# A minibinder for a DUF1450 protein, mutation by mutation

Our target is a DUF1450 domain-containing protein from Bacillales.

Target sequence: MSLGLVVVEVCTRNSIATLPLEDLEDEFPEVAVMRTDCLTMCNMCRAVPYVMVGNKRVYAKTMDQCLELAKEAIAEEIKAFWEA

Starting binder: SSPAEIAMYMKFVDRAIEVLDKFVDRGKMDDEDIEELKKLRKEGKKALKKGNEEAEKAADKLEKLIVKVKKKIRQ

The two are predicted to dock like this:
């Protein structure tokens, strides 16, 4: 049983949405990637590549850096779930 | 199951319901799957109140629903 469920939310209008982010589900079976149009909570986040990993905003100057940080956040969330 | 395993299943039930509720909020579930979630939420809440091996069964059903929805989203 994969017990560390992690939702990755992607704004369809953000540059990072051009990446094949659903591949994260192949690397991390615990992940569900959801694409949405409703991300009006932070205008600064819309200026840079970003995703939500659980309740955390993950952003960086480039899409590749943001994806790397997202994978780190996913792994941390999975680890935190298992350690509880 | 051991007490530690039961506690882990209870935590998973909580997380799975949270995840599925987010799927509903984002419009990612059809009516059939939403009705199933309503049933499983009720079963999950009951299992959490009891704090016993029913949590494992509830967790399994919730996981299967999540897997089904993930496949539909990705298609």
């Amino acid at each position: 049983m994969s017990l560390g469920l992690v939702v990755v939310e992607v704004c369809t209008r953000n540059s990072i949405a051009t990446l094949p982010l659903e591949d994260l589900e192949d690397e991390f079976p615990e992940v569900a990637v959801m694409r949405t149009d409703c991300l009006t909570m932070c205008n600064m986040c819309r200026a840079v590549p970003y995703v939500m990993v659980g309740n955390k905003r993950v952003y960086a100057k480039t899409m590749d850096q943001c994806l790397e940080l997202a994978k780190e956040a996913i792994a941390e969330e999975i680890k935190a779930f298992w350690e509880a | 199951s051991s007490p530690a395993e039961i506690a882990m299943y209870m935590k998973f039930v909580d997380r799975a319901i949270e995840v599925l509720d987010k799927f509903v909020d984002r419009g990612k579930m059809d009516d059939e799957d939403i009705e199933e979630l309503k049933k499983l939420r009720k079963e999950g809440k009951k299992a959490l109140k009891k704090g016993n091996e029913e949590a494992e069964k509830a967790a399994d059903k919730l996981e299967k629903l999540i897997v089904k929805v993930k496949k539909k989203i990705r298609q």

Every structure and every effect on binding here is computed, not measured in an experiment.

## The target's strands and chain start

We begin with two binder mutations, arginine 26 to tyrosine and glutamate 63 to leucine. Arg26, in helix 1, forms a salt bridge with target Glu9 and leans on Met34; Glu63, in helix 3, touches target Met1 and hydrogen-bonds to the Ser2 backbone. The result is a large predicted loss. Tyr26 hydrogen-bonds to Glu9 and Leu63 meets target Leu3, but the salt bridge and backbone bond are gone. Either could matter. The starting design remains our template, the best so far.

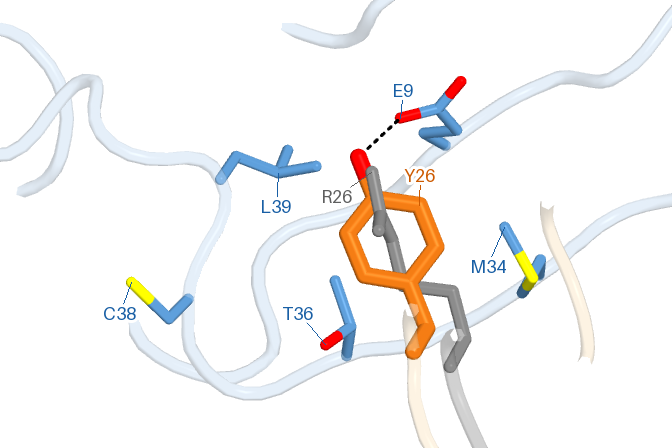
Arginine 26 to tyrosine, with the old side chain gray, the new one orange, and target residues including Glu9, Met34 and Thr36 blue. In every panel, a dashed line is a polar contact in that particular model; the discussion ignores those that don't recur across predictions.

Next comes valine 19 to leucine, where helix 1 rests against target Leu5 and Val7. Predicted binding is reduced. Leucine keeps Val7 but trades Leu5 for Gly4, suggesting that a longer side chain fits awkwardly here.

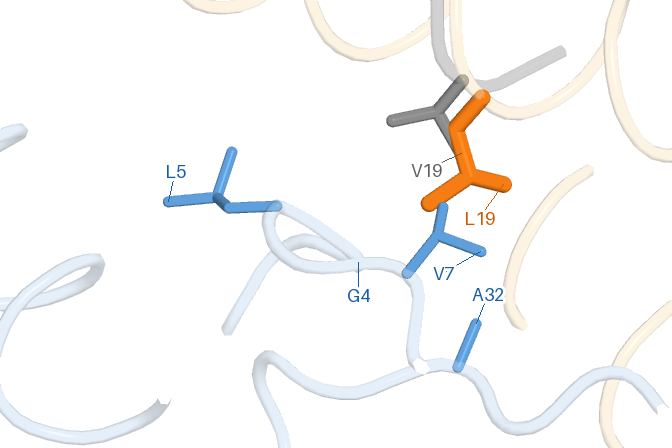
Valine 19 to leucine, beside target Gly4, Leu5 and Val7.

Now take arginine 26 to tryptophan with lysine 28 to valine. Arg26 pairs with target Glu9, while Lys28, in a binder loop, touches target Met34 and bonds to the Arg35 backbone. Predicted binding is sharply reduced. The binder cannot be placed reliably, so we have no new contacts to interpret.

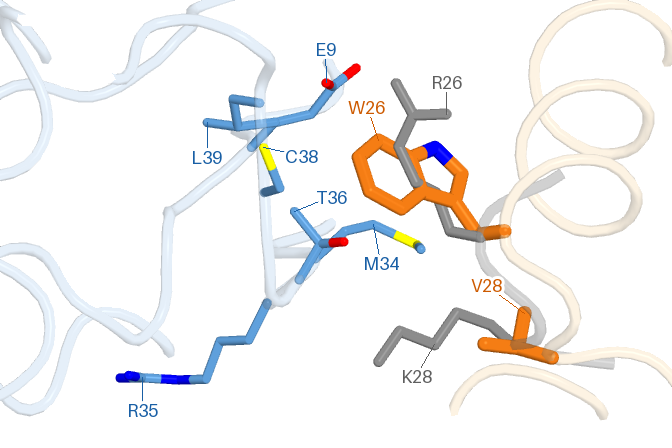
Arginine 26 to tryptophan and lysine 28 to valine, near target Glu9, Met34 and Arg35.

Aspartate 60 to glutamate lengthens a helix 3 residue that has no consistent partner on the target. Predicted binding is essentially unchanged. Glutamate keeps the charge and finds no partner either, which probably explains why.

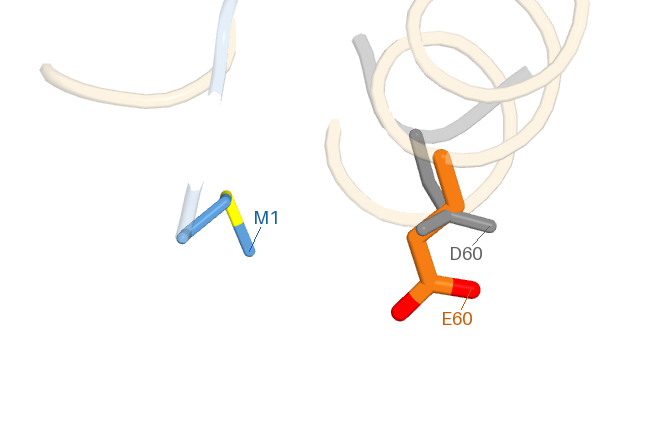
Aspartate 60 to glutamate, near target Met1.

## Helix 1 and the target's two ends

Binder Lys11 lies against Phe81, in the target's last helix. What happens with lysine 11 to glutamine? We get a predicted loss. Glutamine still touches Phe81, so the difference may lie in lysine's positive charge or longer reach.

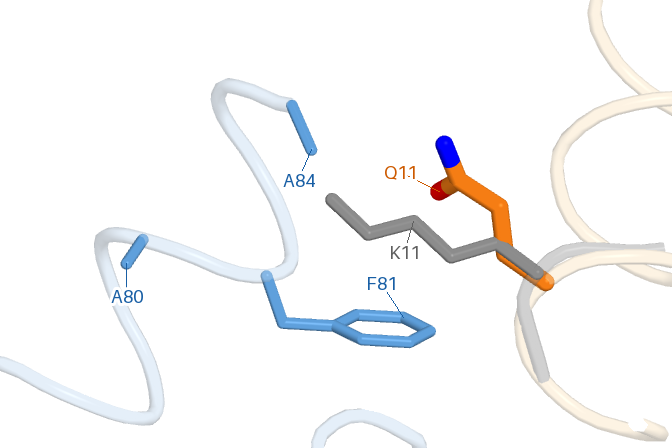
Lysine 11 to glutamine, beside target Phe81 and Ala84.

At the same Phe81 contact, the next candidate changes lysine 11 to arginine. Predicted binding holds steady, and the template keeps lysine. Arginine bonds to the target's Phe81 backbone and reaches Ala84, although binder Arg15 loses its salt bridge to target Glu77. A long, flexible, positive side chain seems acceptable.

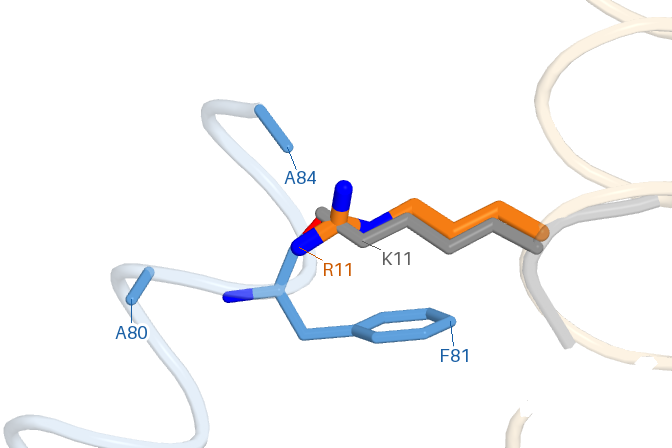
Lysine 11 to arginine, beside target Phe81 and Ala84.

Lysine 11 to tryptophan offers target Phe81 an aromatic neighbor instead. The predicted loss is large. No dependable arrangement of the complex emerges, so poor accommodation of the bulky ring is only a guess.

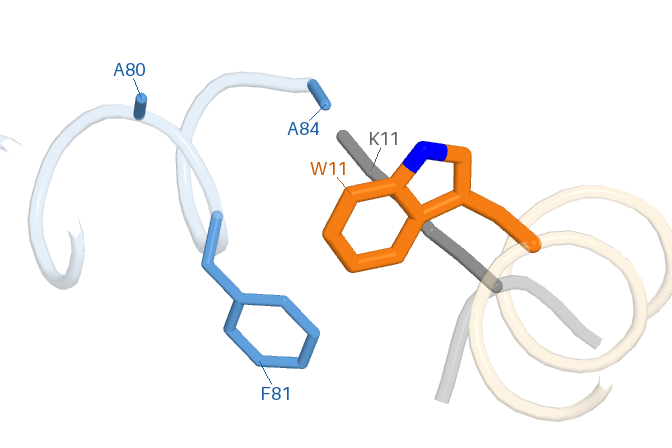
Lysine 11 to tryptophan, with target Ala80, Phe81 and Ala84.

One position along, phenylalanine 12 to tyrosine adds a hydroxyl to a ring lying on target Leu3 and Leu5. Predicted binding is improved, and this becomes the template. Tyr12 touches target Met1 and Leu5 and hydrogen-bonds to the Leu3 backbone. It plausibly suits this loop by combining nonpolar packing with a partner for exposed backbone.

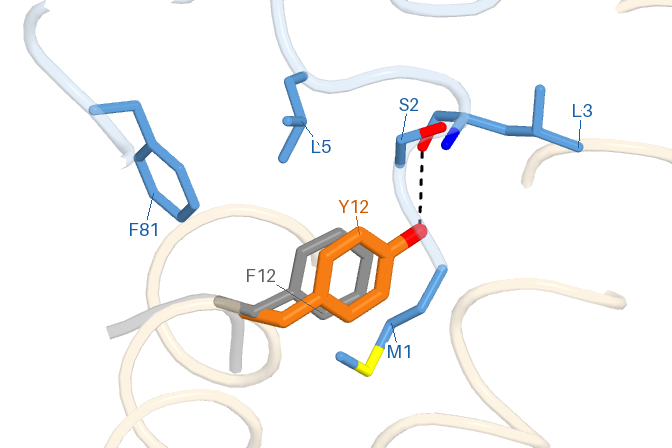
Phenylalanine 12 to tyrosine, among target Met1, Leu3 and Leu5.

Consider arginine 15 to tyrosine. The arginine bonds to the target's Leu5 backbone, lies against Leu5 and Phe81, and pairs with Glu77. We see a large predicted loss. Tyrosine retains only the Leu5 packing, apparently unable to replace arginine's charge and hydrogen bonding.

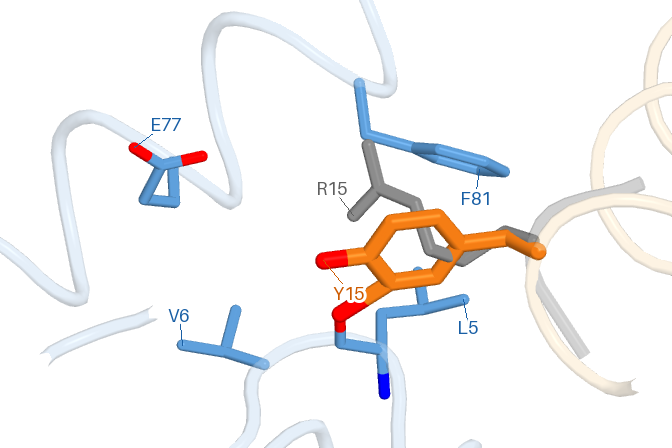
Arginine 15 to tyrosine, near target Leu5, Glu77 and Phe81.

In this template, binder Lys11 both touches target Phe81 and bonds to its backbone. With lysine 11 to tyrosine, predicted binding is greatly reduced. The ring contacts Phe81 and Ala84, but that bond disappears, as does the one from binder Glu63 to target Ser2. Together with tryptophan, this suggests that position 11 disfavors rigid aromatics.

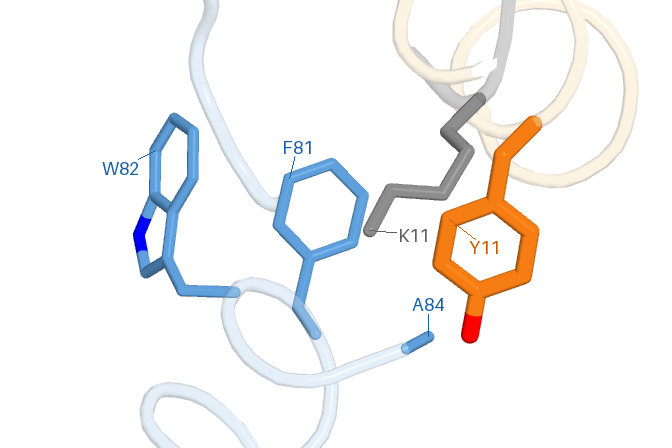
Lysine 11 to tyrosine, with target Phe81, Trp82 and Ala84.

Our next candidate combines tyrosine 12 to glutamate with glutamate 63 to lysine. Both original residues hold the target's opening loop through packing and backbone hydrogen bonds. A large predicted loss follows, with no trustworthy model of the complex. Removing the ring or altering either charge could be responsible.

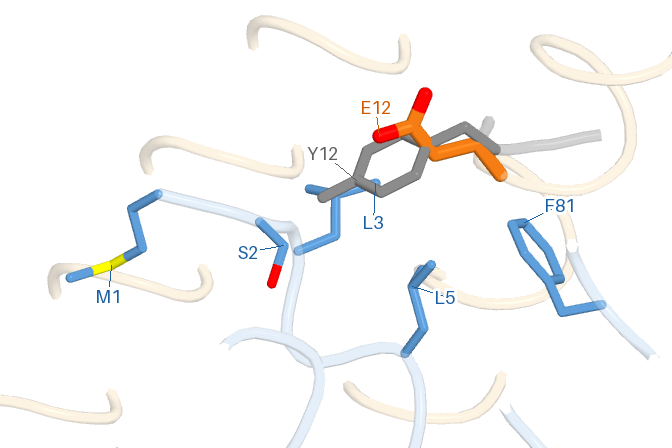
Tyrosine 12 to glutamate, near target Met1, Leu3 and Leu5.

Methionine 8 to isoleucine alters a helix 1 residue resting on target Trp82. Predicted binding stays about level, so methionine remains. Isoleucine meets the same ring, and either hydrophobic side chain seems adequate.

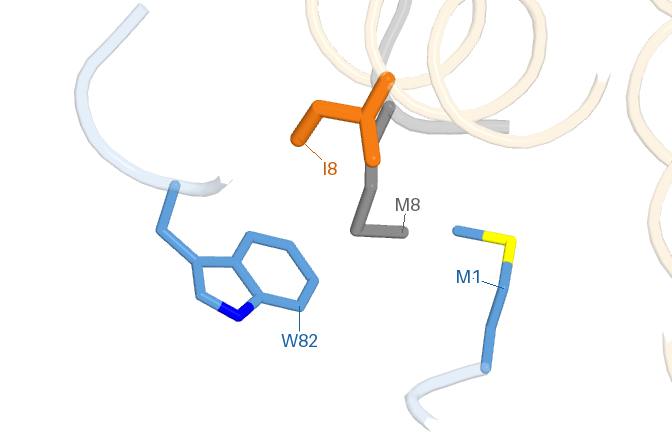
Methionine 8 to isoleucine, with target Met1 and Trp82.

## The strand surface and the opening loop

Now we have lysine 22 to leucine together with isoleucine 73 to methionine. Lys22, in helix 1, touches target Val7 and Met34 and pairs with Glu9; Ile73, in helix 3, only grazes target Val33 and Met34. The pair brings a predicted gain, and both enter the template. Leu22 keeps the Val7 and Met34 contacts without the salt bridge, while Met73 settles against Met34. Better coverage of this hydrophobic patch is a likely reason, though we cannot credit either mutation alone.

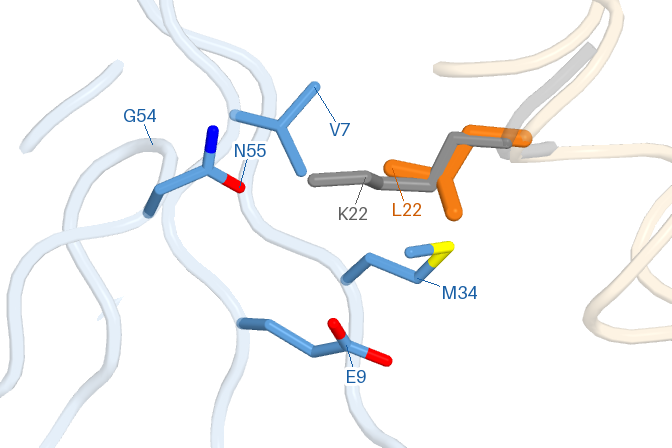
Lysine 22 to leucine, facing target Val7, Glu9 and Met34.

In helix 3, isoleucine 66 to leucine reshapes a side chain touching target Gly4. There is no appreciable predicted change, and isoleucine stays. Leucine contacts target Leu3 instead, perhaps an even exchange.

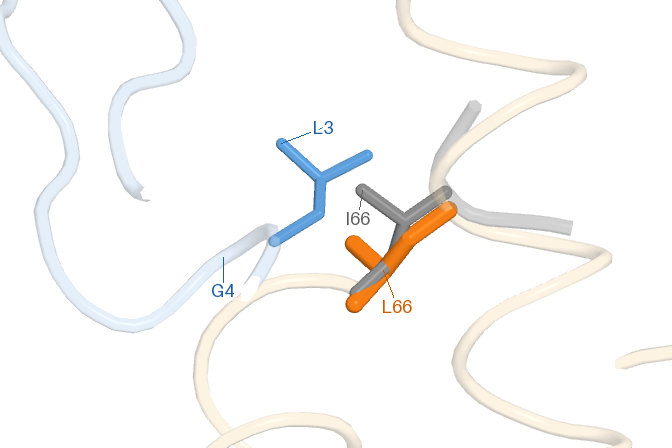
Isoleucine 66 to leucine, beside target Leu3 and Gly4.

What about tyrosine 12 to valine? The tyrosine now spans target Met1, Ser2, Leu3 and Leu5, with its bond to the Leu3 backbone. Predicted binding is about the same, and the template retains tyrosine. Valine meets target Phe81 and Trp82, while binder Arg74 regains polar contacts with target Glu22 and Asp23. These may offset what is lost at the loop.

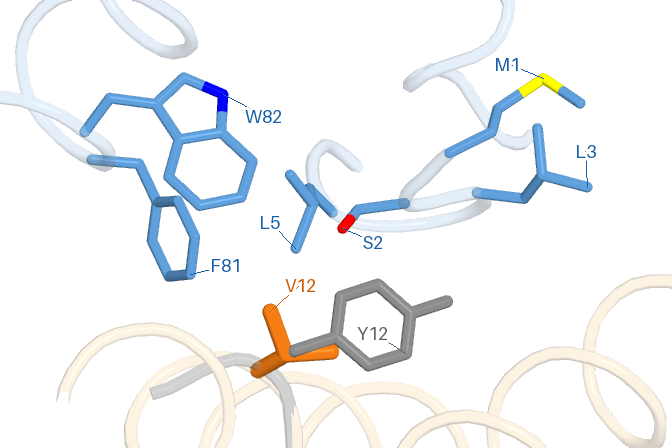
Tyrosine 12 to valine, with target Leu3, Leu5, Phe81 and Trp82.

Valine 19 to threonine swaps a methyl for a hydroxyl where the binder touches target Val7. We get a predicted gain, and threonine joins the template. It keeps Val7 and adds a hydrogen bond to the target's Gly4 backbone. Unlike the earlier leucine, it preserves valine's compact shape, which probably lets it add the bond without crowding.

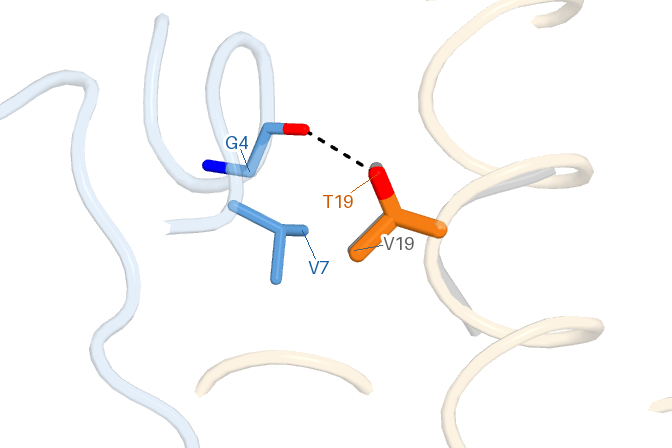
Valine 19 to threonine, beside target Gly4 and Val7.

Binder Ile66 now rests on target Leu3, and the next mutation is isoleucine 66 to tryptophan. Predicted binding is strongly reduced. The ring reaches target Leu3, Gly4 and Ala32, but binder Glu63 loses its backbone bonds to Ser2 and Leu3, and binder Val67 leaves Leu3. The added bulk seems to disrupt its neighbors' hold on the loop.

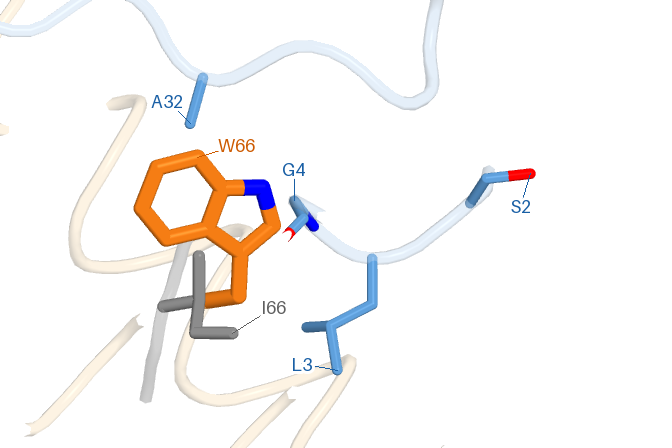
Isoleucine 66 to tryptophan, near target Leu3, Gly4 and Ala32.

Tyrosine 12 to asparagine puts a short amide in place of the ring that lies along the target's opening loop. This gives a predicted loss. Asparagine only brushes target Ser2, Phe81 and Trp82. It appears to offer neither tyrosine's reach nor valine's alternative hydrophobic packing.

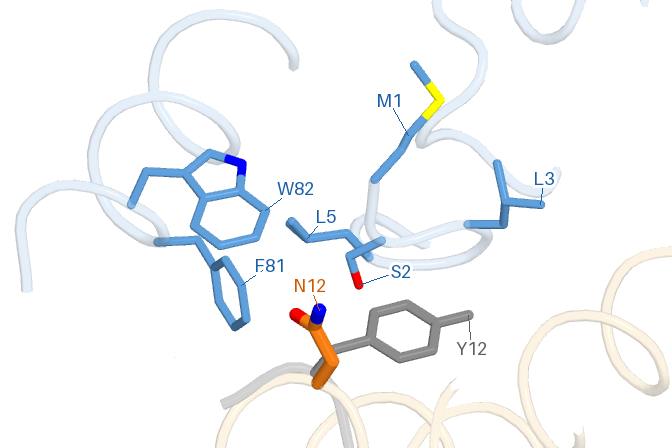
Tyrosine 12 to asparagine, with target Ser2, Leu3, Phe81 and Trp82.

Aspartate 60 to isoleucine removes a charge from a residue that scarcely reaches target Met1. Predicted binding is effectively unchanged, so aspartate stays. Isoleucine does rest against Met1, but this peripheral contact seems to add little.

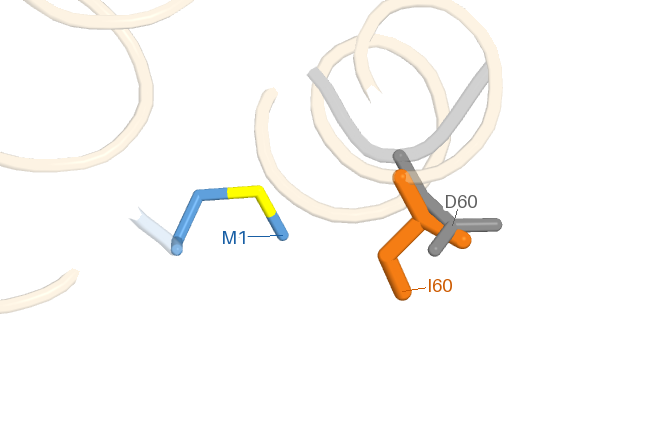
Aspartate 60 to isoleucine, beside target Met1.

## The whole interface

Our best design carries phenylalanine 12 to tyrosine, valine 19 to threonine, lysine 22 to leucine and isoleucine 73 to methionine. Together they give a large predicted gain over the start, with a confidently modelled interface.

Final binder: SSPAEIAMYMKYVDRAIETLDLFVDRGKMDDEDIEELKKLRKEGKKALKKGNEEAEKAADKLEKLIVKVKKKMRQ

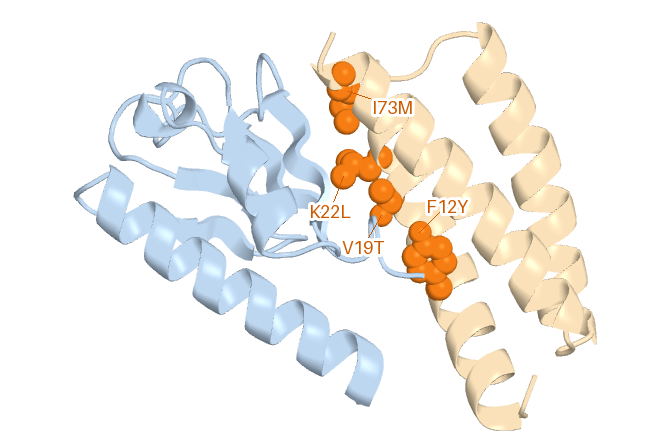
The final complex, with the target pale blue, the binder pale orange and the mutated side chains as orange spheres.

So what does this target want? Along its opening loop, the predictions favor packing combined with hydrogen bonds to the backbone, supplied by binder Tyr12, Arg15, Thr19 and Glu63. Position 12 also tolerates valine. Over target Val7 and Met34, they favor hydrophobic cover from binder Leu22 and Met73, tested only as a pair. Near target Phe81 and Glu77, they favor long, positive side chains at binder positions 11 and 15. Keeping binder Arg26 opposite target Glu9 looks prudent, although it was never changed alone.

The predictions disfavor aromatics at binder positions 11 and 15, glutamine at 11, a short polar residue at 12, and extra bulk at 19 or 66. A side chain that touches more of the target can still reduce predicted binding, particularly when existing backbone hydrogen bonds disappear.